# Refining a nanobody against a bacterial poly(3-hydroxybutyrate) depolymerase

The surface that this nanobody covers on bacterial poly(3-hydroxybutyrate) depolymerase is made mostly of loops, with smaller contributions from helices and a strand. It mixes hydrophobic side chains with glycines, serines and other polar residues.

Target sequence: MMRLLKSLLSIACMFALFSTGNVNAQERKKPLISKTWSRIQKKSYDFKDAGKEMEYCLYVPSKYDQSKKTPLMLALHGLGSNPQQIIRYPGLTELAEEYGYIIAAPMGYNSSGWYGNAPPFLKANPSNLYELSEQDVMNVLGICRKDFNIDADRMYLMGHSMGGGGTLHLGIKYPDLWAGLAPIAPAVFRKPDELEKMKHVPVILVQGEKDNLVPARRVRPWAEKMKELKMTHEYIEVPGGDHINVIDEMPKIFDFLNQHKKSEKK

Starting nanobody sequence: EVQLVESGGRLVRTGGSLRLSCAASGSISSISLLGWFRQAPGKEREVVALIARDDGNTWHADFVKGRFTISRDNAKNTVYLQMNSLKPEDTAVYYCAALDFARRRSYWGQGTQVTVSS

All structures and binding effects described here are computed, not measured. Residues are numbered sequentially along each chain, without an antibody numbering scheme. Every swap is made in the binder, and each design is compared with the reference, meaning the best design so far.

## Design 1: R104V

R104V is predicted to render the binder less potent at binding the target. In CDR3, R104 lies against target P90, I244 and I247 and forms a salt bridge with target D248. Valine is shorter and uncharged, and the variant cannot be placed reliably on the target. Lost reach, lost charge or both may be responsible. The starting nanobody remains the reference.

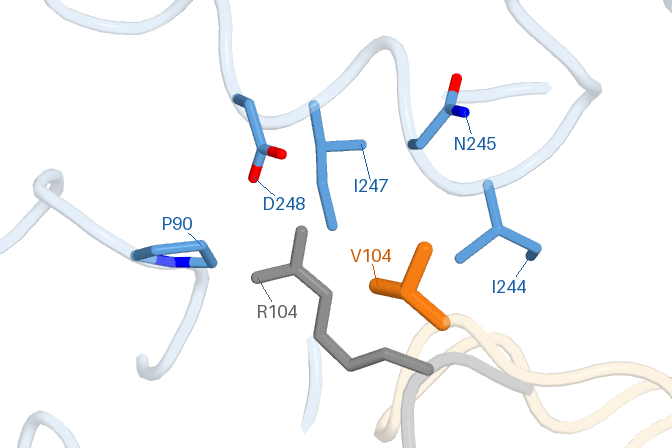
R104V overlaid on the reference pose near target P90, I244, I247 and D248, with the old side chain gray, the new one orange and target residues blue. The close-ups each come from a single predicted structure, whose polar contacts are dashed; the text goes by what most predictions agree on, which may be fewer bonds.

## Design 2: L33R

The L33R variant shows poorer predicted binding. In CDR1, L33 makes a hydrophobic contact with target L79. Arginine yields no dependable pose, perhaps because a charge is costly to bury against leucine. L33 stays.

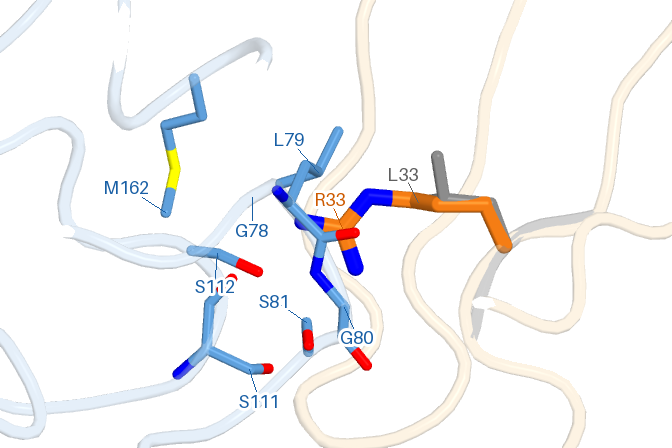
L33R overlaid on the reference pose near target G78, L79 and G80.

## Design 3: L33Y, A102S, R104V and R105F

Introducing L33Y, A102S, R104V and R105F is expected to lower binding. Besides changing positions 33 and 104 again, this design alters CDR3 residues A102, which rests on target Q85, and R105, which grazes target I244. No convincing complex emerges. R104V is already unfavorable alone, but the effects of the other swaps cannot be separated. None is kept.

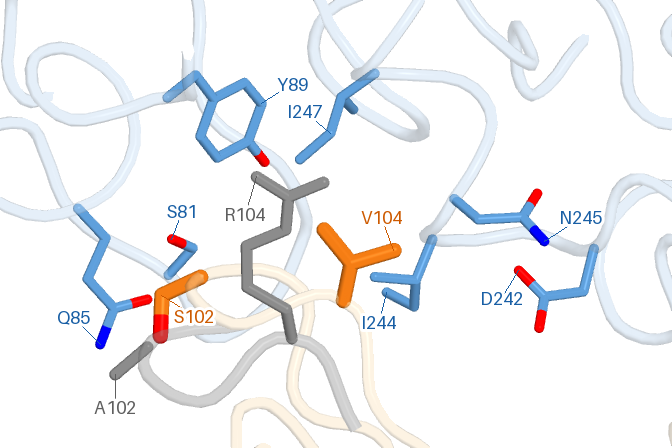
R104V and A102S overlaid on the reference pose near target Q85, I244 and I247.

## Design 4: L50P, L99F, F101I and R104T

For L50P, L99F, F101I and R104T, the computed change in binding is a decrease. Binder L99 contacts target L213, which binder L50 only brushes, while binder F101 fits against target G78, S81, H160 and I244. The variant's placement is uncertain. Proline could distort the backbone at the start of CDR2, and the smaller residues at 101 and 104 could leave gaps. The reference stands.

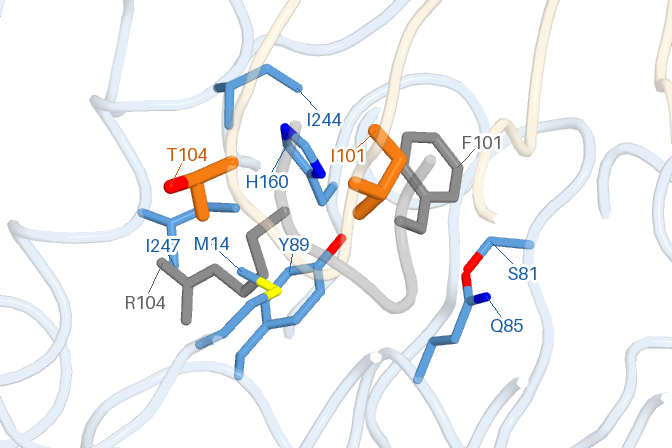
R104T and F101I with target S81, H160, I244 and I247.

## Design 5: A52V

Our model estimates that A52V greatly boosts binding. In CDR2, alanine only skims target G80, S111 and S112, whereas valine reaches target L79. Its extra methyl groups probably fill space beside this hydrophobic side chain. Elsewhere, binder N57 gains a hydrogen bond to target S112, and binder W59 loses its contact with target F189. This design becomes the reference.

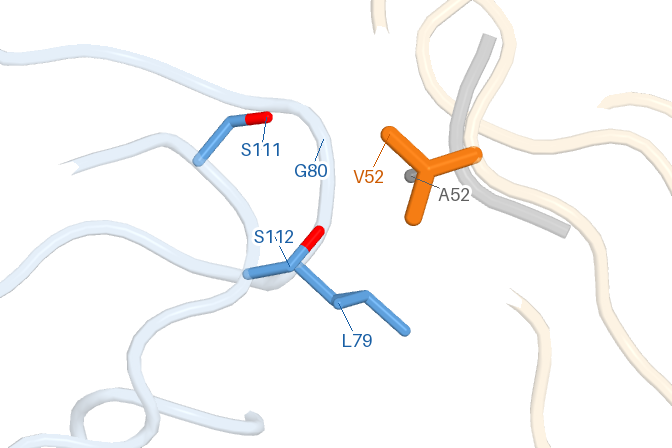
A52V with target L79, G80, S111 and S112.

## Design 6: T58I

With T58I in place, the binder is predicted to bind about as well as before. Threonine and isoleucine alike only graze target L122, suggesting that this CDR2 position contributes little. The salt bridge from binder R104 to target D248, seen at the start but not steady in the reference, reappears without evident benefit. T58 stays.

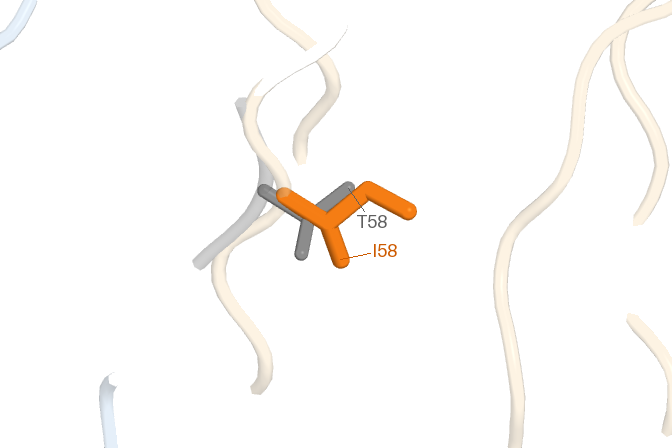
T58I, with no target residue close enough to be drawn.

## Design 7: S32Y and D55Q

S32Y and D55Q render the binder far less potent in predicted binding. In CDR1, S32 sits against target G80, and in CDR2, D55 hydrogen-bonds to target S111 and S112. The variant has no reliable pose. Tyrosine may crowd the target backbone, or the longer glutamine may miss the serines. Both swaps are discarded.

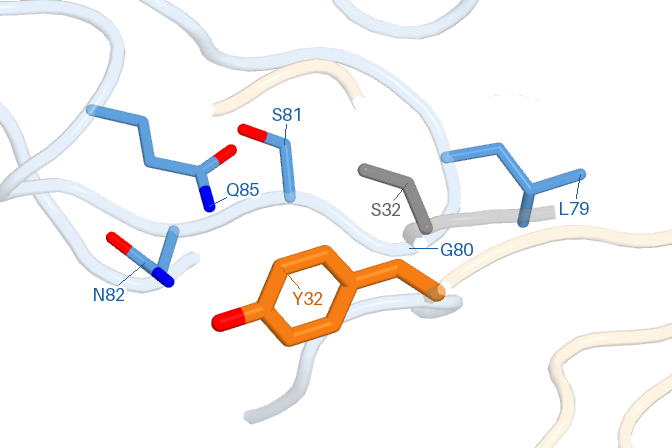
S32Y with target G80, S81, N82 and Q85.

## Design 8: S32R, L33I, D55R and F101Y

The variant carrying S32R, L33I, D55R and F101Y shows much poorer modelled binding. Binder R32 and I33 still meet target G80 and L79, respectively. Binder Y101 keeps the phenylalanine's contacts and adds a hydrogen bond to the backbone of target L79.

However, binder R55 lies against target N110, and the aspartate's bonds to target S111 and S112 are gone. Binder N57 and A102 also lose their packing against target S112 and Q85. Disruption around the serines is a plausible cause, though no swap is tested alone. The reference is unchanged.

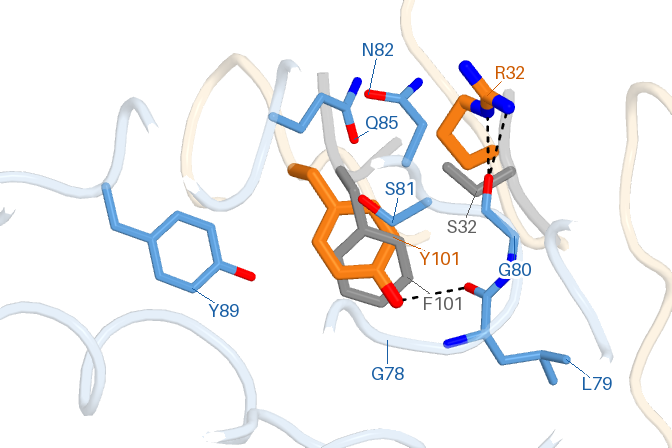
F101Y and S32R with target G78, L79, G80, S81 and Q85.

## Design 9: S32H, V52W, T58Y and F101I

Introducing S32H, V52W, T58Y and F101I is expected to lower binding sharply. No trustworthy complex is available to show why. Tryptophan may overfill the space that valine occupies beside target L79, and isoleucine lacks the flat ring that lies against target G78, S81 and H160. The larger residues at 32 and 58 could also contribute. These swaps are dropped.

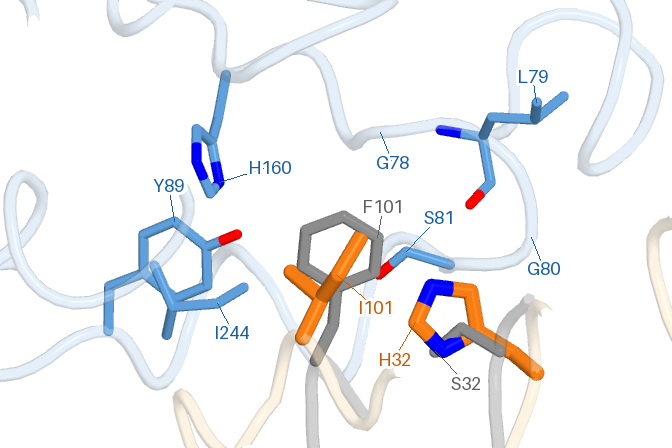
F101I and S32H overlaid on the reference pose near target G78, G80, S81 and H160.

## Design 10: S32N and R104M

For S32N with R104M, the computed change in binding is an increase. Binder N32 stays against target G80 and adds hydrogen bonds to its backbone and to target Q85. Binder M104 preserves arginine's contacts with target P90, I244 and I247 and also reaches target Y89. A long, flexible, nonpolar side chain seems to suit this patch, with no need for a charge.

Binder W59 gains target F121, while binder N57 and F101 lose packing against target S112 and G78, respectively. Either swap could account for the improvement, and both enter the reference.

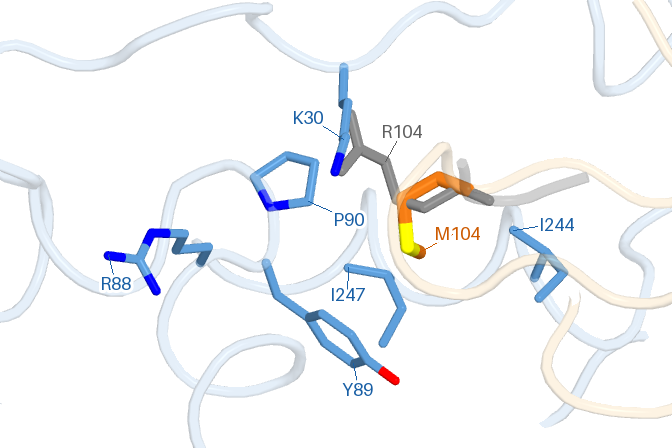
R104M with target Y89, P90, I244 and I247.

## Design 11: D54S and M104V

Our model estimates that D54S and M104V together leave binding essentially unchanged. At CDR2 position 54, serine merely skims target G80 and S111, as aspartate does. Binder V104 holds target P90 and I244 but gives up Y89 and I247.

Meanwhile, binder F101 regains target G78, and binder S106 hydrogen-bonds to target D242. These gains may offset the shorter side chain, so valine's cost in Design 1 appears to depend on context. Neither swap is adopted here.

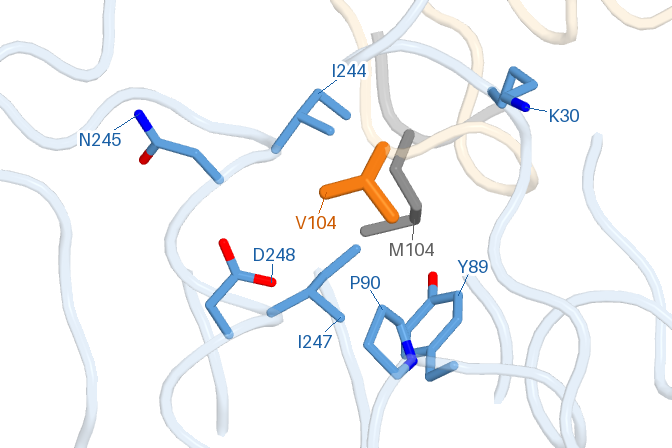
M104V with target Y89, P90, I244 and I247.

## Design 12: D54S, W59Y, L99F and D100S

With D54S, W59Y, L99F and D100S in place, the binder is predicted to bind better. The pose shifts. In CDR2, W59 contacts target F121, whereas Y59 settles against target L79, W114 and L122 and hydrogen-bonds to W114. Tyrosine's ring and hydroxyl seem well matched to a hydrophobic patch that also offers a polar partner.

Binder S54 now hydrogen-bonds to target S111. In CDR3, position 99 moves from target I244 to L213, S100 grazes target I244 where aspartate had no steady contact, and F101 regains target G78. Position 59 changes its contacts most, but the credit belongs to the set, which is carried into the new reference.

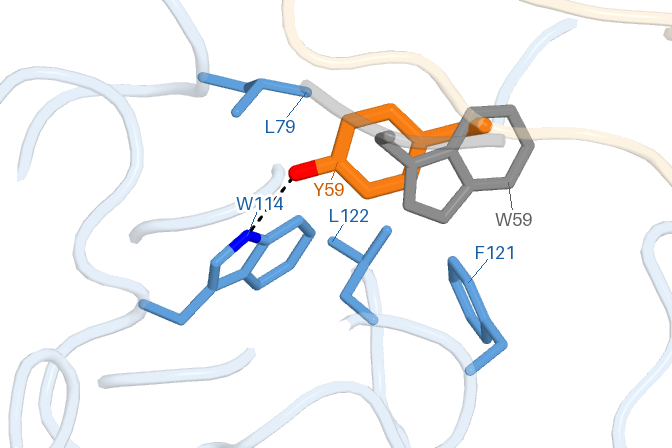
W59Y with target L79, W114, F121 and L122.

## Design 13: N32Y, S54D, D55E and F99L

N32Y, S54D, D55E and F99L are predicted to render the binder far less potent. In the reference, binder N32 hydrogen-bonds to target G80 and Q85, and binder S54 and D55 do so to target S111 and S112. The variant finds no dependable pose. As in Design 7, tyrosine at 32 accompanies a longer residue at 55, suggesting that at least one of these sites is sensitive to fit. The reference stands.

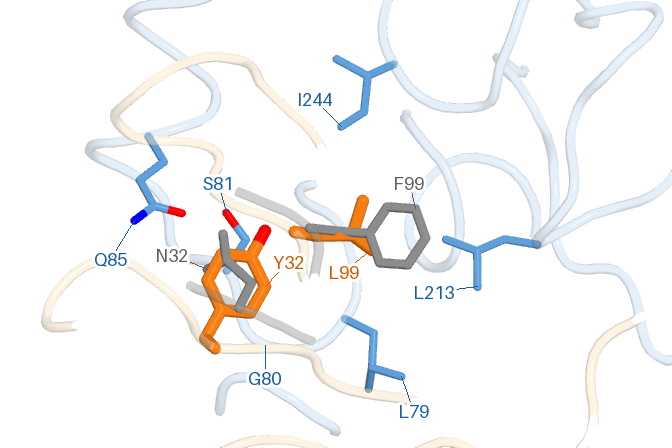
N32Y and F99L overlaid on the reference pose near target G80, Q85, L213 and I244.

## Design 14: F99L

The F99L variant shows roughly unchanged predicted binding. As the pose shifts, position 99 trades target L213 for H243 and I244, and binder F101 gains target Y89. Either hydrophobic residue apparently finds a partner, so position 99 alone is unlikely to explain Design 12 or Design 13. F99 stays.

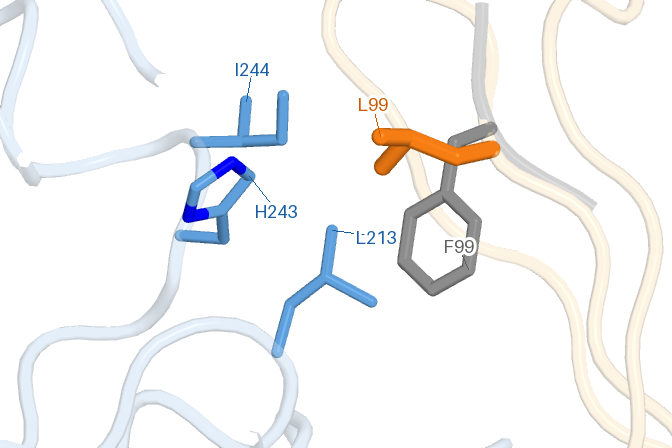
F99L with target L213, H243 and I244.

## What the target asks of a binder

The best overall is Design 12, which carries S32N, A52V, D54S, W59Y, L99F, D100S and R104M. It is predicted to bind far better than the starting nanobody, and its interface is modelled with confidence.

Final sequence: EVQLVESGGRLVRTGGSLRLSCAASGSISSINLLGWFRQAPGKEREVVALIVRSDGNTYHADFVKGRFTISRDNAKNTVYLQMNSLKPEDTAVYYCAAFSFARMRSYWGQGTQVTVSS

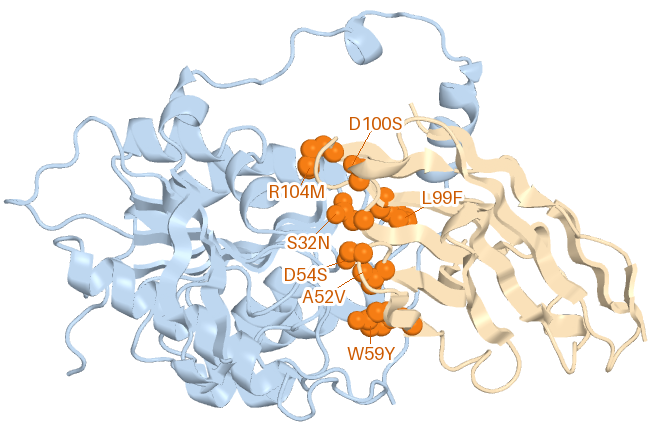
The final complex, with the target pale blue, the binder pale orange and the side chains that differ from the start shown as orange spheres.

The predictions favor surrounding target L79 with binder L33, V52 and Y59, the last also engaging target W114 and L122. A52V is the only improvement traced to a single swap. Nearby, they favor compact hydrogen-bonding residues: binder N32 for target G80 and Q85, binder S54 for target S111, and binder D55 and N57 for target S112.

In CDR3, they favor phenylalanine at 101 against target G78, S81 and H160, and methionine at 104 across target Y89, P90, I244 and I247, although valine is tolerated in one background. Position 99 accepts leucine or phenylalanine. Binder framework residues F37, R45 and W108 cover the region around target N212 but remain untested.

The predictions argue against arginine at 33. Less directly, because these swaps appear only in combinations, they also discourage bulky residues at 32 and 52, longer residues at 55, proline at 50 and isoleucine at 101.